Side-chain replacements in a minibinder against a 3-hydroxyacyl-CoA dehydrogenase domain protein

The target was a 3-hydroxyacyl-CoA dehydrogenase C-terminal domain-containing protein from Alphaproteobacteria.

Target sequence: MLFAQVLEAVRALEDGVLTDIREGDVGAILGWGFAPWSGGPFSWLDMIGAARAVEICDGLTAAHGARFTAPALLRDMASKGEQFYTRFAATPKAA

Starting binder sequence: SEVEALVRRYARRVAREHRDNPVAIRQLKFFVRTFYEHFGDIRDELTARYGGLSPAERERIIERFRLREARAVMARFTRFINN

Here is the predicted structure of the unmutated complex.
């Protein structure tokens, strides 16, 4: 069930609700109590790896349904071997 | 539901209080989305855990738990957003 919250963080980044992944990790930990030892949902995804995360999504989708569908962003990152903290390094937003 | 109405009313109040703070507004939008998804997971988990109870008893327990969780998480978020 933790995984659903992590996927929603990725979807919020895709949708532009989140514009800074550090803001997302801090908000998850401090704002609604995501496990602080993980560093937040994006840090946790970088720890397990995007390819592994997609494998988990596909298994959960098969077992529990479409709400666990891997976001397009996560699949793209998995195919490229990317990490959130490399691809989306915290920067001031351009005006 | 009562929990959904509570969260909507809370979110409107926080948005008004922080209307000139775009970081706070982004955090609030993220909070609401994650909270709604989390409630779905909680309902499924408690339904499985209390499968031996009548549907009416299960629903009462789920409602009380979700309401208590919502208040606790809102209090936490209020402390976060006001710092």

All structures and outcomes here were predicted computationally, and none was tested by experiment.

The first variant changed binder Glu37 to Lys in helix 2. The glutamate had touched target Ala4 and formed a salt bridge with Arg67, but lay near the negative Glu8. The replacement was computed to be neutral, so the starting design remained the reference, the best design so far and the basis for the next variant. Lysine rested against target Glu8 but approached Arg11, probably trading one repulsion for another.

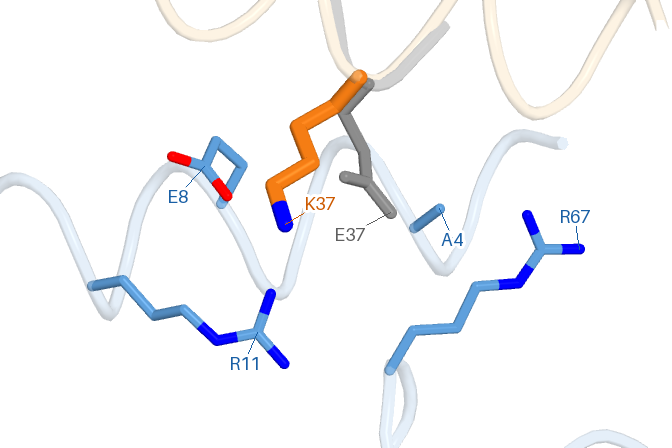
Binder Glu37 to Lys, with the old side chain in gray, the new one in orange, and target Ala4, Glu8, Arg11 and Arg67 in blue. These views use one predicted model apiece and draw its polar contacts as dashes; the discussion ignores those that don't recur across predictions.

Binder Phe30 to Trp enlarged a helix 2 ring nestled among target Ala9, Leu18, Gly24, Ala28 and Trp32. This was computed to be unfavorable. The variant could not be placed reliably on the target, perhaps because the hollow was too small for an indole.

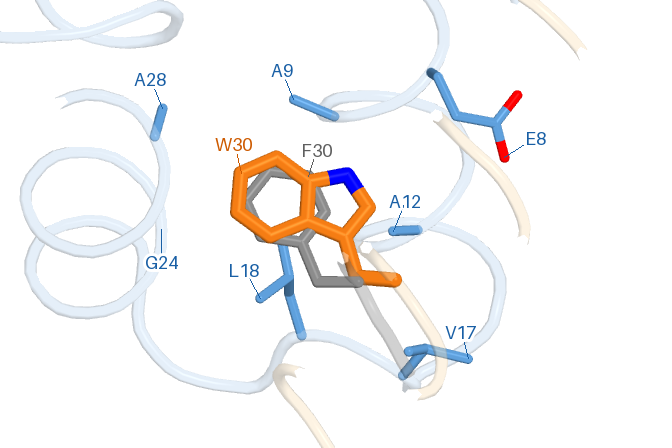
Binder Phe30 to Trp, with target Ala9, Ala12, Leu18, Gly24 and Ala28.

In helix 3, binder Phe80 to Tyr added a hydroxyl to a ring lying over target Val26, Gly27, Leu30 and Gly31. The computed effect was negligible, and phenylalanine stayed. Tyrosine covered the same patch except for Val26, suggesting that the shared ring mattered most.

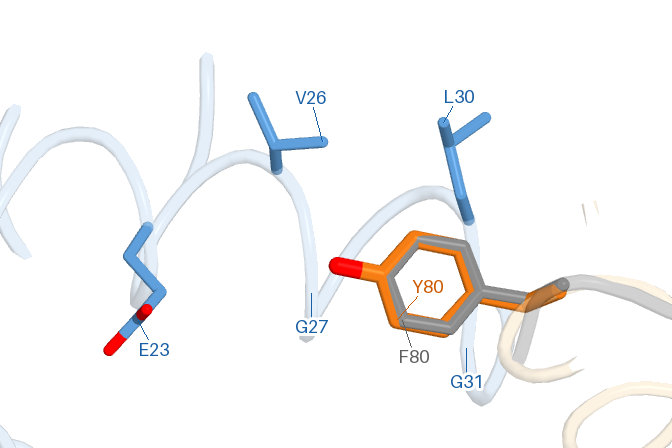
Binder Phe80 to Tyr, with target Val26, Gly27, Leu30 and Gly31.

Binder Lys29 to Tyr altered a helix 2 residue that only grazed target Val17. It was computed to be strongly unfavorable. No dependable binding arrangement emerged, and the lysine's faint contact did not explain so large a loss.

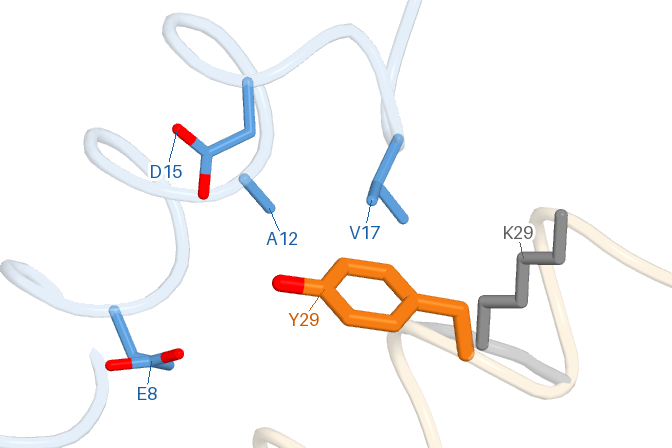
Binder Lys29 to Tyr, laid onto the earlier design's pose, with target Glu8, Ala12, Asp15 and Val17.

Binder Glu37 to Ala shortened the side chain that touched target Ala4, paired with Arg67 and sat near Glu8. Computed to be favorable, this variant became the reference. Alanine fitted against target Ala4 and Glu8. Unlike glutamate or lysine, it faced no like charge, which may have outweighed losing the salt bridge.

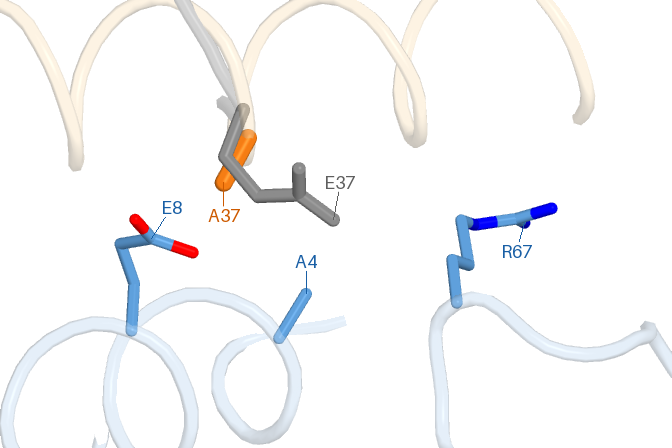
Binder Glu37 to Ala, with target Ala4, Glu8 and Arg67.

Binder Phe80 to Leu removed the ring covering target Gly27, Leu30 and Gly31. The result was computed to be strongly unfavorable, and the binder's placement became uncertain. Glycines leave a helix's backbone exposed, and the flat face of phenylalanine or tyrosine probably covered that surface better than branched leucine could.

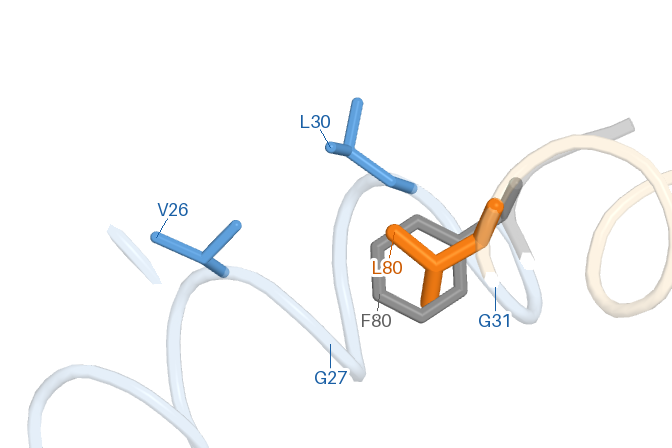
Binder Phe80 to Leu, with target Val26, Gly27, Leu30 and Gly31.

Binder Asp41 to Asn took the charge off a helix 2 residue that formed a salt bridge with target Arg67. It was computed to be neutral and was not kept. Asparagine lost the bridge and touched target Met1 instead.

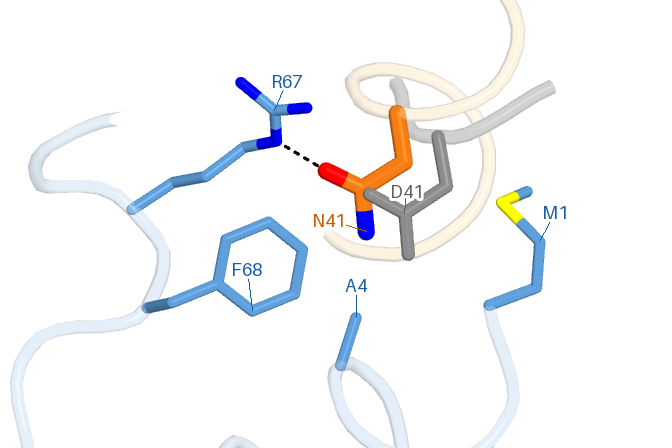
Binder Asp41 to Asn, with target Met1, Ala4, Arg67 and Phe68.

Binder Asp41 to Ala cut the same partner of target Arg67 back to a methyl group. Again the computed effect was neutral, and aspartate stayed. Alanine only brushed target Ala4 and Arg67, while contacts shuffled along helix 2. Both replacements suggested that this bridge added little, as is common for charge pairs exposed to water.

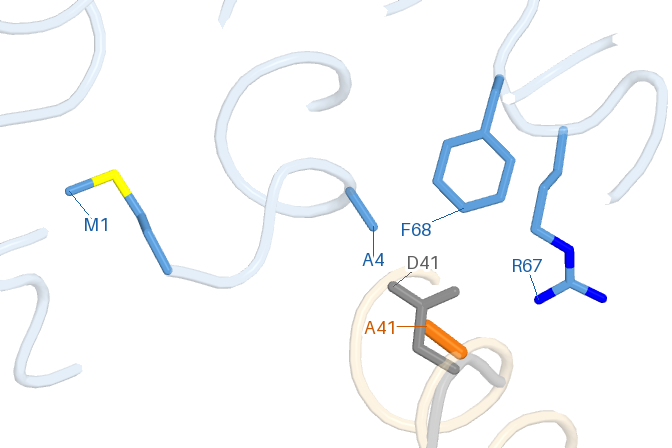
Binder Asp41 to Ala, with target Met1, Ala4, Arg67 and Phe68.

Binder Arg76 to Phe changed a helix 3 residue that hydrogen-bonded to the backbone of target Ile29 and lay along Gly31, Trp32 and Gly33. This replacement was computed to be unfavorable, with no trustworthy placement on the target. A target helix ends here, and its free carbonyl oxygens probably preferred a positive group to a nonpolar ring.

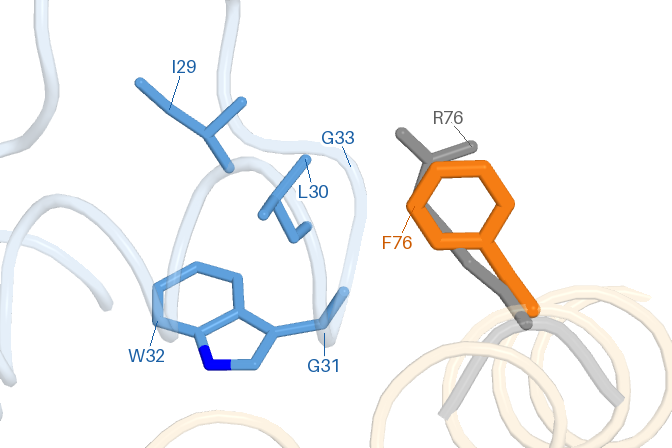
Binder Arg76 to Phe, with target Ile29 through Gly33.

Binder Ala72 to Lys, also in helix 3, involved a position with no lasting target contact. It was computed to be favorable and joined Ala37 in the reference. Lysine made no steady contact either. Elsewhere, the backbone of binder Ala37 gained a hydrogen bond to target Arg67, while binder Thr34 and His38 lost touch with target Glu8 and Gln5, respectively. These shifts did not clearly explain the gain.

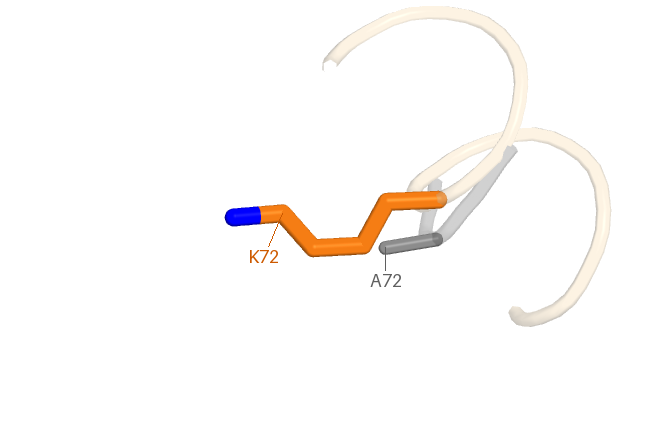
Binder Ala72 to Lys, with no target residue close enough to be drawn.

Binder Thr34 to Leu replaced a small polar residue of helix 2 that leaned on target Trp32. The change was computed to be strongly favorable and was carried forward. Leucine reached both Gln5 and Trp32 of the target, and binder Phe35 now met Trp32 too. The likely reasons were fuller nonpolar packing around the indole and leucine's greater preference for helices.

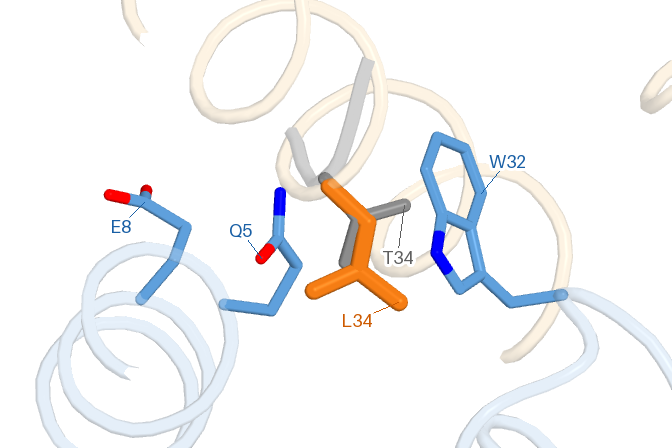
Binder Thr34 to Leu, with target Gln5, Glu8 and Trp32.

Binder Leu34 to Met exchanged that new partner of target Gln5 and Trp32 for an unbranched chain. It was computed to be unfavorable. Methionine kept both contacts, but the backbones of binder Ala37 and Gly40 lost their hydrogen bonds to target Arg67, and binder Asp41 left target Met1. The more flexible side chain may have seated the helix less well.

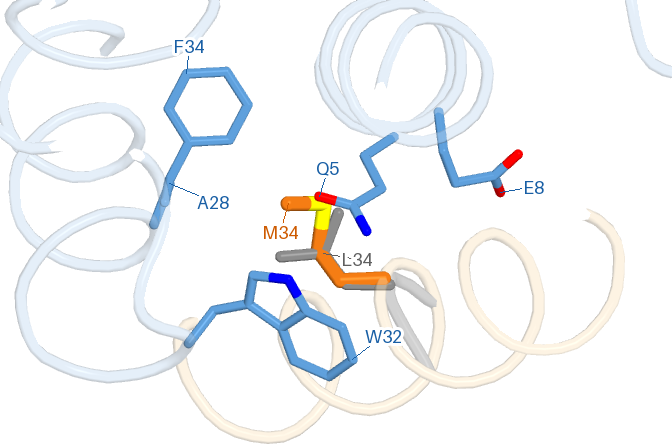
Binder Leu34 to Met, with target Gln5, Glu8, Ala28, Trp32 and Phe34.

Binder Arg76 to Lys replaced an arginine that by now hydrogen-bonded to the backbones of target Ile29 and Leu30 while lying along Gly31, Trp32 and Gly33. The outcome was computed to be neutral, so arginine remained. Lysine touched only target Trp32 and Gly33 and lacked the hydrogen bonds. Set beside the phenylalanine variant, this suggested that positive charge mattered more than those particular bonds.

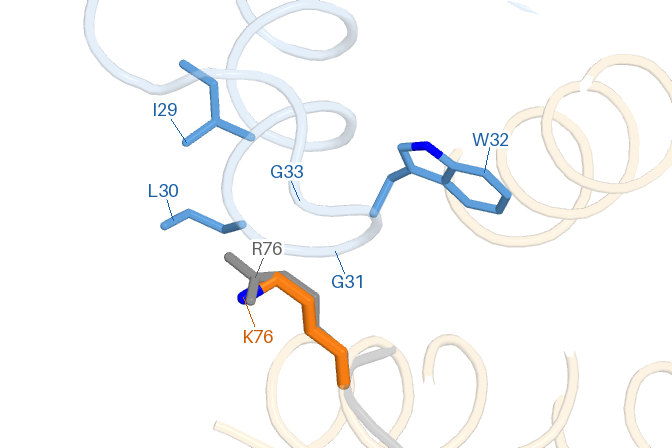
Binder Arg76 to Lys, with target Ile29 through Gly33.

Binder Leu34 to Pro again changed the residue resting on target Gln5 and Trp32. This variant was computed to be strongly unfavorable and had no well-defined position on the target. Proline lacks the amide hydrogen that a helix needs, so it probably distorted helix 2 as well as removing leucine's packing.

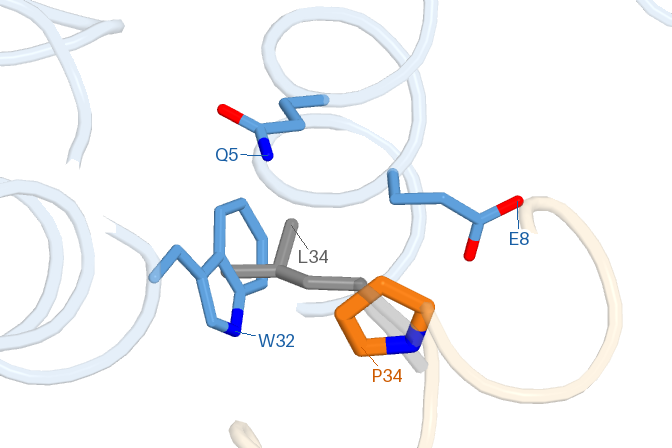
Binder Leu34 to Pro, with target Gln5, Glu8 and Trp32.

Binder Arg33 to Tyr altered a helix 2 residue that lay against target Glu8 and Ala12 and formed salt bridges with Glu8 and Asp15. The computed effect was strongly unfavorable. Tyrosine touched target Glu8, Ala12, Asp15 and Val17 and hydrogen-bonded to Asp15, but the salt bridges vanished. So did the binder's backbone bonds to target Arg67 and the contact of binder Ala37 with target Ala4. Broader local contact apparently could not substitute for a positive charge at this acidic patch.

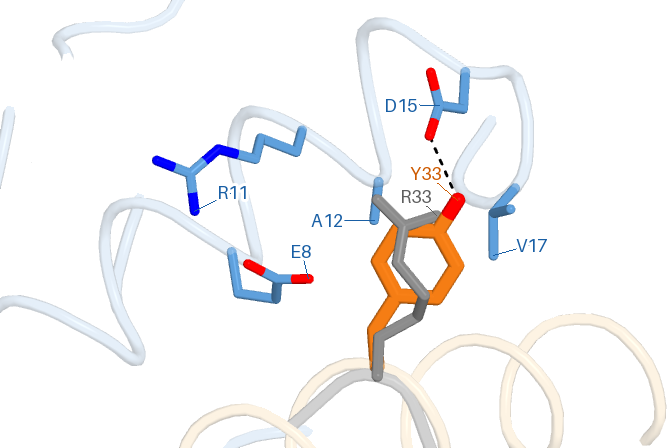
Binder Arg33 to Tyr, with target Glu8, Arg11, Ala12, Asp15 and Val17.

Binder Phe35 to Leu swapped a helix 2 ring that touched target Trp32 for a smaller aliphatic side chain. It was computed to be favorable and entered the reference. Leucine kept that contact, while neighboring binder Leu34 gained a backbone hydrogen bond to target Gln5 and reached target Ala28. Less bulk may have let the helix settle closer.

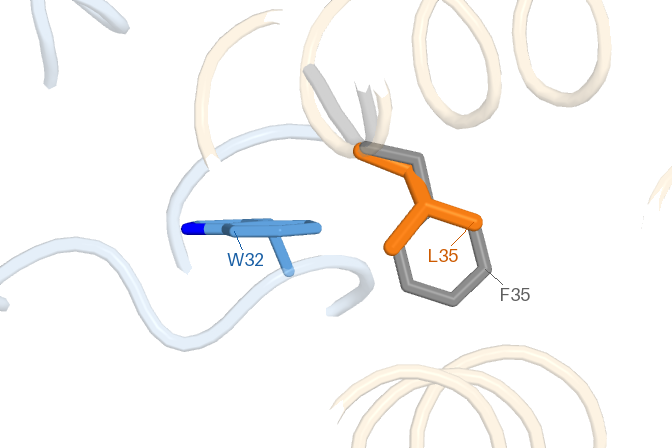
Binder Phe35 to Leu, with target Trp32.

The best design overall combined Glu37 to Ala, Ala72 to Lys, Thr34 to Leu and Phe35 to Leu, and was computed to be far more favorable than the start.

Final binder sequence: SEVEALVRRYARRVAREHRDNPVAIRQLKFFVRLLYAHFGDIRDELTARYGGLSPAERERIIERFRLREARKVMARFTRFINN

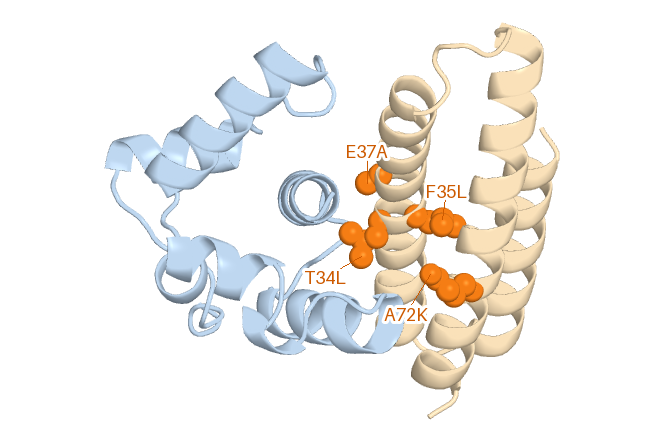
The whole final complex, with the target in pale blue, the binder in pale orange and the side chains that differ from the start as orange spheres.

Against this target, the predictions favored a nonpolar core presented by binder helices 2 and 3. Binder Phe31, Leu34, Leu35, His38 and Val73 gathered around target Trp32, with leucine the best residue tried at both 34 and 35. Binder Phe30 filled the hollow by target Ala9, Leu18 and Gly24, and an aromatic ring at binder position 80, either phenylalanine or tyrosine, covered target Gly27 and Gly31.

Around that core, the predictions favored arginine at binder position 33 facing target Glu8 and Asp15, arginine or lysine at binder position 76, and small, uncharged alanine at 37. Binder position 41 was tolerant, and lysine at 72 helped for unclear reasons. Binder Arg26 and Gln27 made polar contacts around target Thr19 and Glu23 but were never varied. The binder choices predicted to be worth avoiding were tryptophan at 30, tyrosine at 29 or 33, phenylalanine at 76, leucine at 80, and threonine, methionine or proline in place of Leu34.